Redesigning a three-helix minibinder against a phycobilisome protein

The target is a phycobilisome protein from Oscillatoriales, possibly one domain of it.

Target sequence: MQAINSKLQELINENEGQYLSPGDLQGMKRYLQTFAERVKTYEMLREKGDLLVRHALKKFMSLHPDIMQKHGQRCYYDMTQVMRYSALAILKDDPRFFNDSLVLWQCNILTAYQRQNSCGVAYRCLKETTQAHLPSSANQYLDPYINRMIEALDIPPKLMANVQKAAIAT
Starting binder: MTKEEIIELALELFIEAWEEFSPDEDLSKYEIIRKIIPRVAPKVKPYVDDEDEDYDVVYDALMRFRRILRRAR

The predicted pose of the binder on its target:
Amino acid sequence: MQAINSKLQELINENEGQYLSPGDLQGMKRYLQTFAERVKTYEMLREKGDLLVRHALKKFMSLHPDIMQKHGQRCYYDMTQVMRYSALAILKDDPRFFNDSLVLWQCNILTAYQRQNSCGVAYRCLKETTQAHLPSSANQYLDPYINRMIEALDIPPKLMANVQKAAIAT
Amino acid sequence: MTKEEIIELALELFIEAWEEFSPDEDLSKYEIIRKIIPRVAPKVKPYVDDEDEDYDVVYDALMRFRRILRRAR
Repeated sequence: MQAINSKLQELINENEGQYLSPGDLQGMKRYLQTFAERVKTYEMLREKGDLLVRHALKKFMSLHPDIMQKHGQRCYYDMTQVMRYSALAILKDDPRFFNDSLVLWQCNILTAYQRQNSCGVAYRCLKETTQAHLPSSANQYLDPYINRMIEALDIPPKLMANVQKAAIAT
Repeated sequence: MTKEEIIELALELFIEAWEEFSPDEDLSKYEIIRKIIPRVAPKVKPYVDDEDEDYDVVYDALMRFRRILRRAR
């Protein structure tokens, strides 16, 4: 049986044939205690995600009309993927899933095409939009993932490699 | 070539580049992905009209490669 959370799966695998320690069990209890809020947040993002992306891109277009005119369809697709992977990562409480499934790939392709700076502005627009339009109860779960994307685009390549290597290795 | 055919070419190039770098145990997955994109992108450029199409094709191929790599685990 596969656990939804990769950290929970590791705990089960590491304790094969043994009872979980009180500390490991406490981690599972914390996940379960927040699960209902995470599901509610996921449902809100599924319902409102497209509107939030479109509003964020309107803000971004006011700053970079040339980029939106030439690359708007790709910007919309990319930001939509960030929202969808964020929603799933919130539901799973699994930041490694977010890094492995999205940040690792999108960050490297954006850097290779020298788009990391303009995309950093776009994700700051997304953060402003979600903070303005979602309740704080949802933003407490969403902000870490949007911030992770912004930070990944700002971090020098050498430091980013070390962070991603540590996340993937576990 | 059609856009789909160019994406398939880029995907084959990603697979080939990955197989070149993946035996090196000193390279993290992040470092390999950072290396294969600059290896593949110039080989796609002759088949596309501008930087926007170039980016779209390479991006779409990279996402297909990610799915292949994830499912092989």

Nothing here was measured in a laboratory: the structures are modelled, and each effect is called from a structure prediction model's score for the interface.

1. The first variant carries Arg34Ala on helix 2 and Phe65Leu on helix 3 of the binder. It scores above the parent, here the starting design. Arg34 rests against the target's Pro157, whereas Ala34 only grazes Asn108 and Val163. Leu65 keeps the contact that Phe65 makes with the target's Trp105. Elsewhere, the backbone of the binder's Tyr30 gains a hydrogen bond to Asn108, while its contacts with Ala161 and Gln164 disappear. One plausible reason for the gain is that a charged side chain had little to pair with beside a proline, but the two mutations are not separated. Both are carried forward, and this variant becomes the parent.

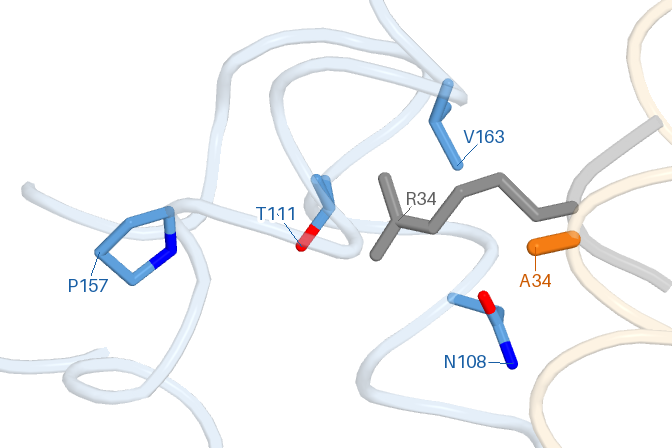
Close-up of Arg34Ala, with the old side chain in gray, the new one in orange and the target's Asn108, Thr111, Pro157 and Val163 in blue. Throughout, dashed lines are the polar contacts of just the one model drawn; a bond that most other predictions lack is treated as absent in the text.

2. Next come Tyr55Gln and Leu62Met, both on helix 3. The predicted effect is negative, and the parent stays. Tyr55 lies against the target's Arg74, Ile109, Tyr113 and Arg115. Gln55 keeps Ile109 and Tyr113 and hydrogen-bonds to Arg115, but loses Arg74. Met62 still touches Trp105 and Ile109, as Leu62 does. The loss of an aromatic ring at 55 may matter most, though the whole modelled pose shifts and Asp60 also loses its salt bridge with Arg74, so the cause stays open.

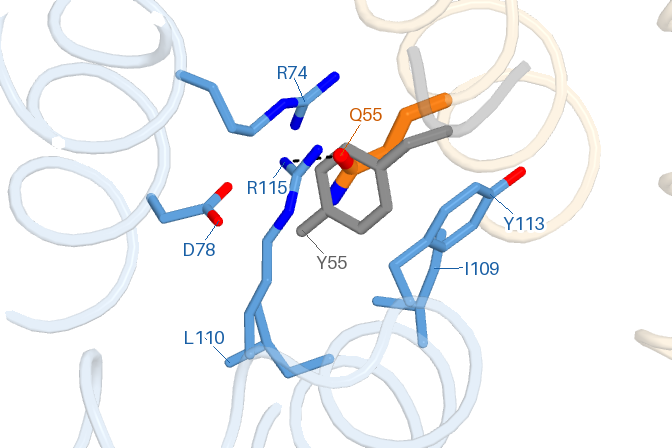
Close-up of Tyr55Gln, with the target's Arg74, Asp78, Ile109, Leu110, Tyr113 and Arg115.

3. Asp52Ser and Leu69Ile, again on helix 3, make up this variant. By the model, it is far less likely to bind than the parent, which is kept. Asp52 forms salt bridges with the target's Lys70 and Arg115 and a hydrogen bond to His71, and Leu69 rests against Trp105. The variant's predicted placement is too uncertain for its own contacts to be read. Serine carries no charge, so it cannot replace those salt bridges, which probably contributes to the drop.

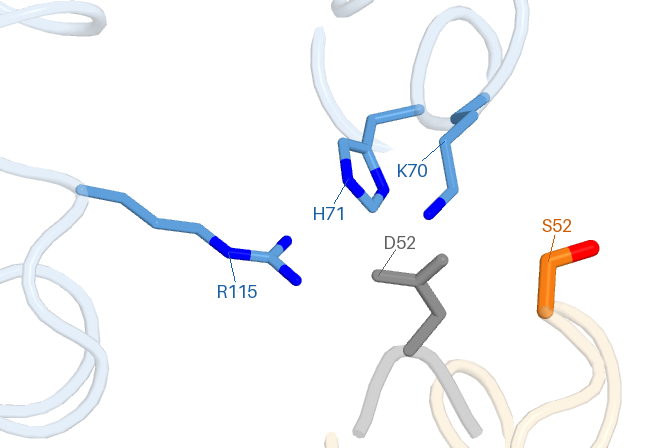
Close-up of Asp52Ser, laid onto the earlier design's pose, with the target's Lys70, His71 and Arg115.

4. This variant combines Tyr30Phe on helix 2 with Leu69Ile on helix 3. It is predicted to be neutral, so the parent stays. Phe30 keeps Leu104 and Asn108 of the target and adds contacts with Met160, Ala161 and Gln164. The hydrogen bond to Asn108 survives because it comes from the binder's backbone, not from the tyrosine side chain. Ile69 has only a light touch on Trp105, where Leu69 sits firmly. Since Leu69Ile costs nothing visible in this pair, Asp52Ser becomes the likelier source of the large drop in the previous variant.

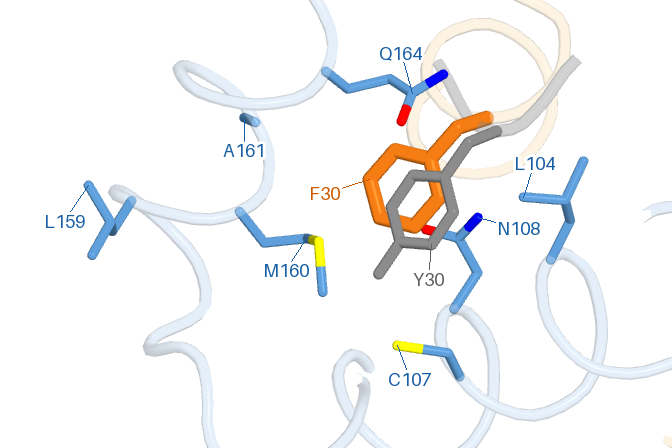
Close-up of Tyr30Phe, with the target's Leu104, Cys107, Asn108, Leu159, Met160, Ala161 and Gln164.

5. Ile33Ala on helix 2 is paired with Arg66Ile on helix 3. The variant scores far below the parent, which remains in place. Ile33 contacts the target's Leu104, Trp105 and Asn108, and Ala33 retains only Trp105. Arg66 hydrogen-bonds to the backbone of Ser101 and lies against Trp105; Ile66 keeps the second contact alone. Lys29 and Met63 lose their contacts with Leu104 and Trp105 as well. A smaller side chain at 33 and a nonpolar one at 66 each give something up, and the pair cannot say which loss weighs more.

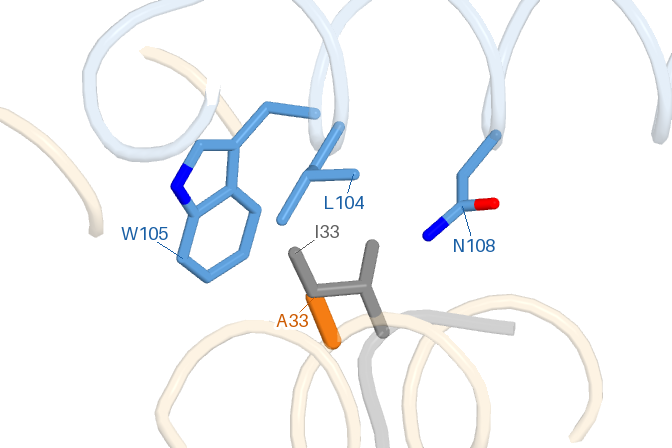
Close-up of Ile33Ala, with the target's Leu104, Trp105 and Asn108.

6. With Ile37Val on helix 2 and Tyr59Phe on helix 3, the predicted effect is strongly negative. The parent is unchanged. Ile37 sits against the target's Asn108 and Ile109, while Val37 touches Ala112 instead. Tyr59 contacts Arg74, Asp78 and Ile109 and hydrogen-bonds to Asp78. Phe59 keeps Ile109 and reaches Gln106, but loses the other two residues. Phenylalanine lacks the hydroxyl needed for the Asp78 bond, a likely part of the cost, although the shortened side chain at 37 may share it.

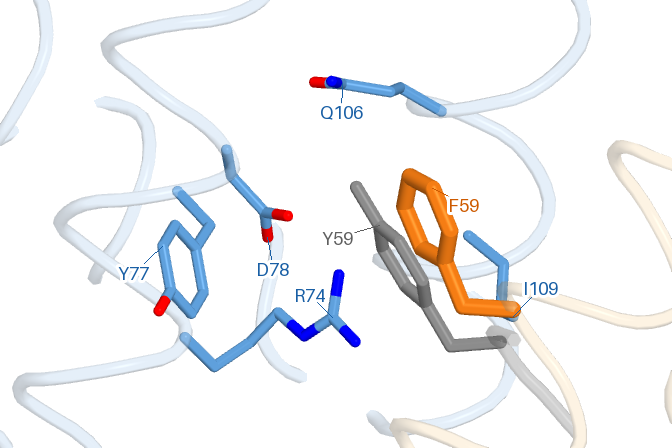
Close-up of Tyr59Phe, with the target's Arg74, Tyr77, Asp78, Gln106 and Ile109.

7. Here the mutations are Ile33Arg on helix 2 and Asp60Glu on helix 3. The variant is predicted to be deleterious, and the parent stays. Arg33 holds on to the target's Asn108 and adds Thr111, but gives up Leu104 and Trp105, and Tyr30 loses Leu104 too. Glu60 preserves the salt bridge that Asp60 makes with Arg74. The likelier problem is therefore at 33, where a charged side chain replaces one that met the nonpolar surfaces of a leucine and a tryptophan.

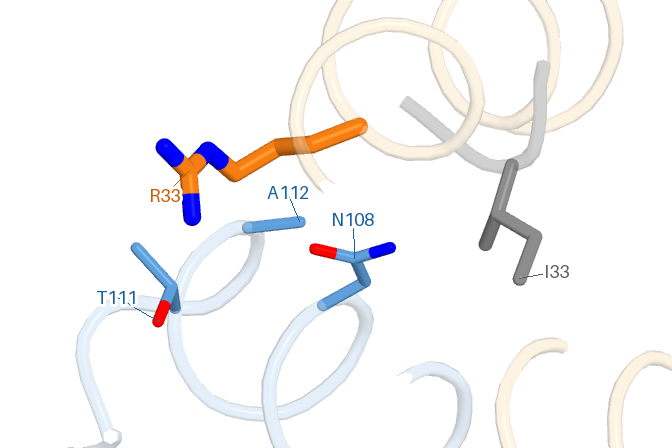
Close-up of Ile33Arg, with the old binder laid onto the new pose and the target's Asn108, Thr111 and Ala112.

8. Asp56Tyr and Asp60Trp change two acidic residues on helix 3. The resulting variant scores below the parent, which is retained. In the parent both aspartates form salt bridges with the target's Arg74. Neither Tyr56 nor Trp60 keeps a stable contact with the target, and the neighboring Tyr59 loses its own contact with Arg74. Neither aromatic side chain carries a negative charge, so an arginine left without partners is a reasonable explanation. The variant does not show which aspartate matters more.

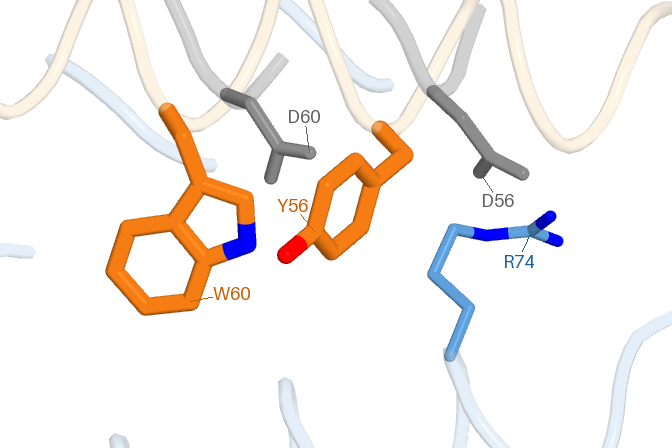
Close-up of Asp56Tyr and Asp60Trp, with the target's Arg74.

9. The next pair is Ile37Met on helix 2 and Val58Ile on helix 3. By the model, this variant is less likely to bind, so the parent carries on. Met37 makes only slight contact with the target's Ile109, Ala112 and Tyr113, in place of the firmer contact Ile37 has with Asn108 and Ile109. Ile58 keeps both of Val58's partners, Ile109 and Tyr113. The visible loss is at 37, which makes that mutation the stronger suspect without proving it.

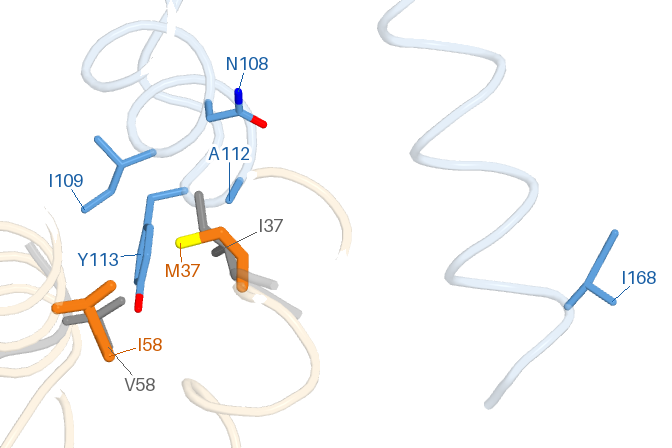
Close-up of Ile37Met and Val58Ile, with the target's Asn108, Ile109, Ala112, Tyr113 and Ile168.

10. Ala34Glu on helix 2 joins Asp60Tyr on helix 3. The predicted effect is negative, and the parent holds its place. Glu34 touches the target's Asn108 about as lightly as Ala34 does, and no longer reaches Val163. Tyr60 rests against Tyr77 but loses the salt bridge between Asp60 and Arg74. Being uncharged, tyrosine cannot restore that bridge, which may explain the result. Whether the new charge at 34 also hurts is not resolved.

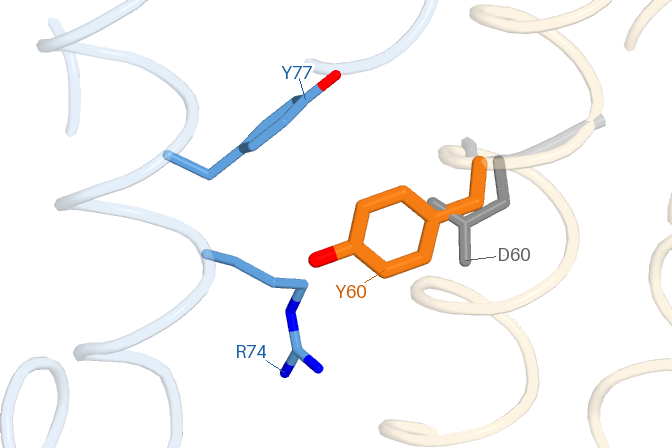
Close-up of Asp60Tyr, with the target's Arg74 and Tyr77.

11. This variant has Lys29Asn on helix 2 and Tyr55Trp on helix 3. It scores below the parent, which is kept. Asn29 loses the contact that Lys29 makes with the target's Leu104. Trp55 still meets Arg74, Tyr113 and Arg115 and gains His71 and Leu110, but no longer touches Ile109. The larger ring may fit less well even though it touches more residues, or the loss at 29 may be to blame; the contacts do not settle it.

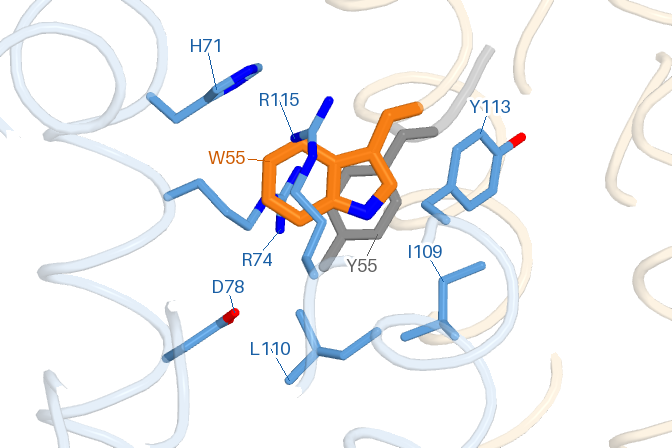
Close-up of Tyr55Trp, with the target's His71, Arg74, Asp78, Ile109, Leu110, Tyr113 and Arg115.

12. Ala41Val, on helix 2, comes with Arg70Glu, on helix 3. The variant and the parent score about the same, so the parent stays. Val41 sits more firmly against the target's Tyr113 than Ala41 does. Glu70 contacts nothing on the target, so the hydrogen bond from Arg70 to Tyr85 is lost. Asp60 also loses its salt bridge with Arg74. The larger nonpolar side chain at 41 may offset these losses, or they may matter little in this setting.

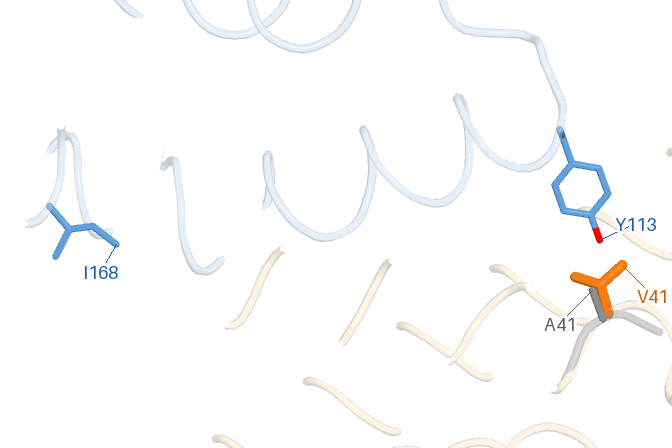
Close-up of Ala41Val, with the target's Tyr113 and Ile168.

13. Position 41 changes again, this time as Ala41Arg, together with Asp60Glu on helix 3. The model predicts a neutral effect, and neither mutation is carried forward. Arg41 hydrogen-bonds to the target's Tyr113 and to the backbone of Ala112. Glu60 merely brushes Tyr77 and loses the salt bridge with Arg74, while Val58 loses Ile109. The new hydrogen bonds may balance those losses. As Asp60Glu is tolerated here, Ile33Arg looks the more likely cause of the earlier drop that the two shared.

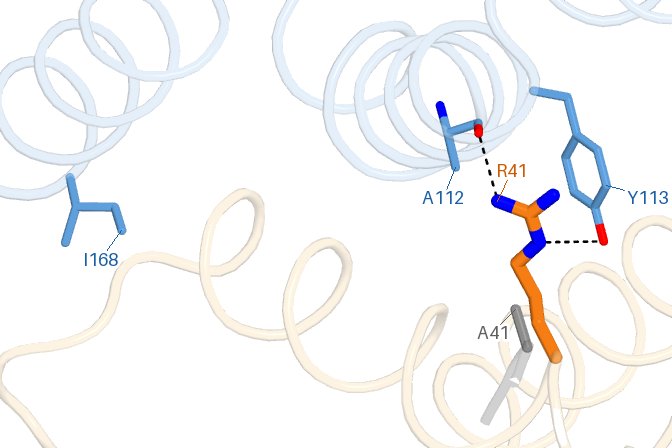
Close-up of Ala41Arg, with the target's Ala112, Tyr113 and Ile168.

14. Glu51Ile and Asp54Val lie near the start of helix 3. Together they are predicted to be deleterious, and the parent remains. Glu51 makes only slight contact with the target's Tyr113 and Arg115, and Ile51 makes none that lasts. Asp54 hydrogen-bonds to Tyr113 and lies against it; Val54 just skims it. Valine's side chain cannot hydrogen-bond, which probably accounts for part of the decline. Asp52 also loses its hydrogen bond to His71, and Val58 its contacts with Ile109 and Tyr113.

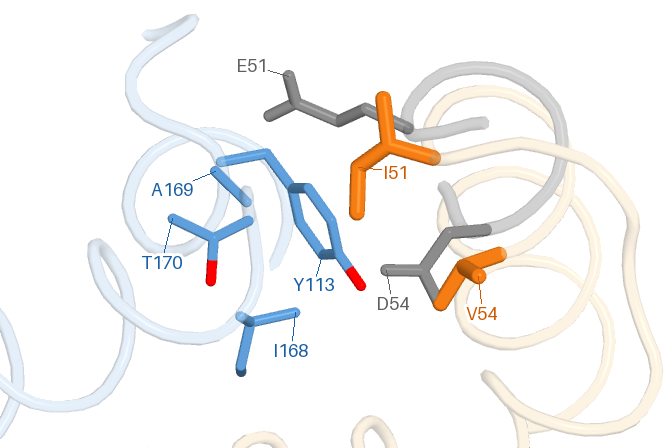
Close-up of Asp54Val and Glu51Ile, with the target's Tyr113, Ile168, Ala169 and Thr170.

15. Asp54Glu and Met63Phe, both on helix 3, form the next variant. The predicted effect is positive. Glu54 preserves both the hydrogen bond to the target's Tyr113 and the contact with it, and nearby Glu51 now rests against the same tyrosine. Phe63 keeps Trp105 and adds Gln106. Val58 loses Tyr113. An aromatic ring suits a neighbor like tryptophan, and glutamate keeps the acid at 54, but the gain cannot be divided between them. Both mutations are carried forward, and this variant becomes the parent.

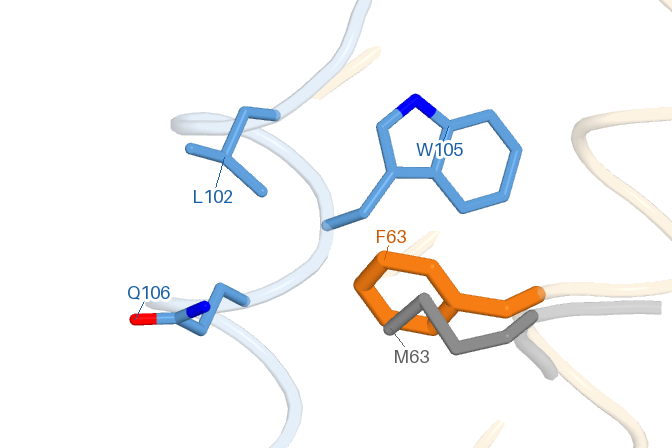
Close-up of Met63Phe, with the target's Leu102, Trp105 and Gln106.

16. Asp26Glu, in the loop before helix 2, is tested with Glu51Ile on helix 3. The score is essentially that of the parent, which stays. Asp26 has no stable contact with the target, while the backbone of Glu26 hydrogen-bonds to the target's Lys165. Ile51 keeps the contact with Tyr113, and Arg66 loses Ser101. The charge at 51 therefore seems dispensable here, which shifts suspicion for the earlier decline involving Glu51Ile toward Asp54Val.

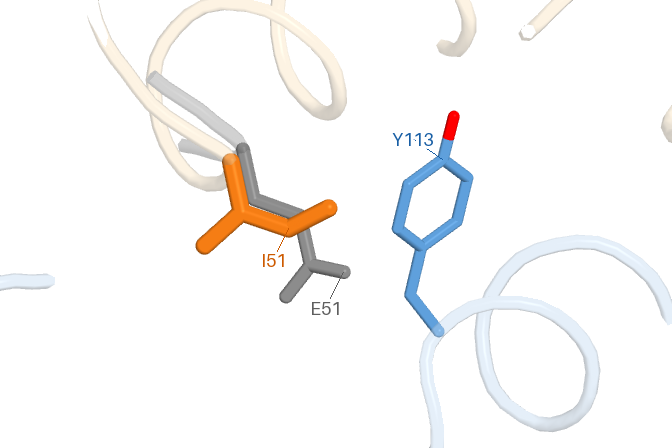
Close-up of Glu51Ile, with the target's Tyr113.

17. Both mutations here, Asp52Tyr and Arg66Leu, fall on helix 3. The variant scores far below the parent, which is kept. Tyr52 contacts the target's Lys70, His71 and Arg115, but the salt bridge between Asp52 and Arg115 is gone. Leu66 still touches Ser101 and Trp105, yet loses the hydrogen bonds Arg66 makes to Tyr85 and to the backbone of Ser101. New contacts elsewhere, including a salt bridge from Glu31 to Lys165, do not rescue the score. Lost charge and polarity probably outweigh the added contact, with the share of each mutation unknown.

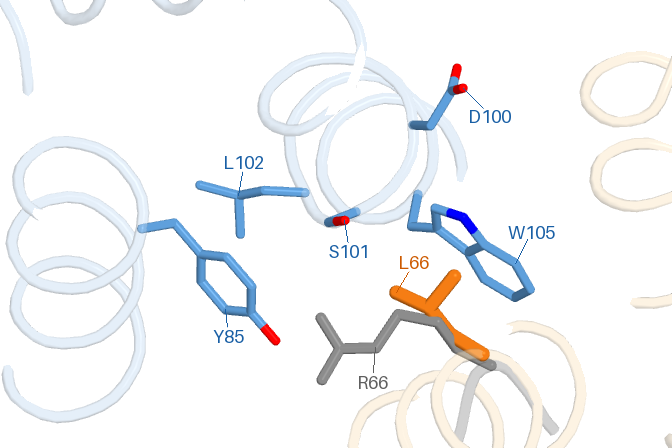
Close-up of Arg66Leu, with the target's Tyr85, Asp100, Ser101, Leu102 and Trp105.

18. Asp52Trp and Glu54Leu again alter helix 3. By the model, binding becomes far less likely, and the parent stands. Trp52 hydrogen-bonds to the target's His71 and lies against both it and Arg115, but cannot form the salt bridge that Asp52 makes with Arg115. Leu54 loses the hydrogen bond to Tyr113 and most of the contact. Tyr30 gains Pro157, Met160 and Ala161 without making up the difference. Replacing two acids with uncharged side chains is the likely trouble, though their effects are not separated.

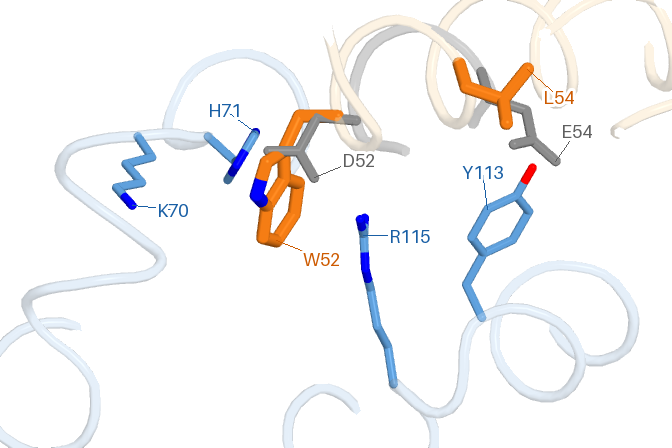
Close-up of Asp52Trp and Glu54Leu, with the target's Lys70, His71, Tyr113 and Arg115.

The overall best is the variant from paragraph 15, which carries Arg34Ala, Phe65Leu, Asp54Glu and Met63Phe and scores far above the starting design.

Final binder: MTKEEIIELALELFIEAWEEFSPDEDLSKYEIIAKIIPRVAPKVKPYVDDEDEEYDVVYDALFRLRRILRRAR

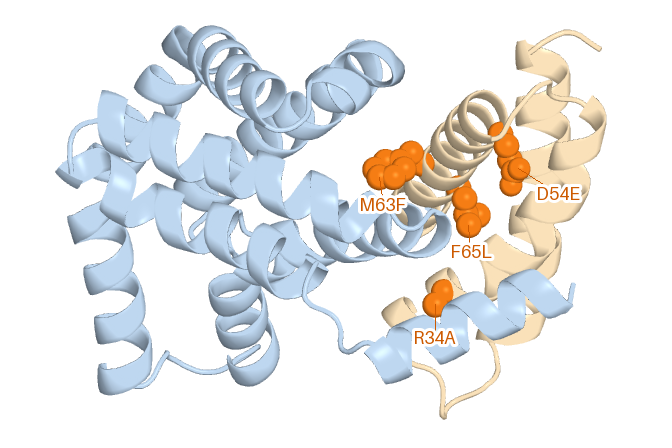
The whole final complex, with the target in pale blue, the binder in pale orange and the side chains that differ from the start as orange spheres.

What this target wants from a binder, as far as the predictions go, is a nonpolar center edged with well-placed acids. Around the target's Trp105 they favor nonpolar side chains: Ile33 on helix 2, and Leu62, Phe63, Leu65 and Leu69 on helix 3. Alanine and arginine at 33 both appear in losing pairs, as do valine and methionine at 37, so isoleucine is the safer choice at each.

The clearest polar demand is an acid at 52, facing Arg115 and His71. Serine, tyrosine and tryptophan there all accompany large drops, although each had a partner mutation. At 54, either acid can reach Tyr113, while valine and leucine fall in losing pairs. Asp56 and Asp60 suit the positive charge of Arg74; glutamate at 60 looks tolerable, whereas aromatic replacements do not fare well. Tyr55 and Tyr59 are best kept, and so is Arg66, whose hydrogen bonds neither isoleucine nor leucine can make.

There is more freedom at 26, 30, 41, 51 and 70, where some mutations sit in neutral pairs. At 34, small alanine belongs to a winning pair and glutamate to a losing one. The main things to avoid are losing the acids that face Arg74 and Arg115, and putting charge where Ile33 meets Leu104 and Trp105. Because every variant changed two residues, these remain preferences to test one mutation at a time.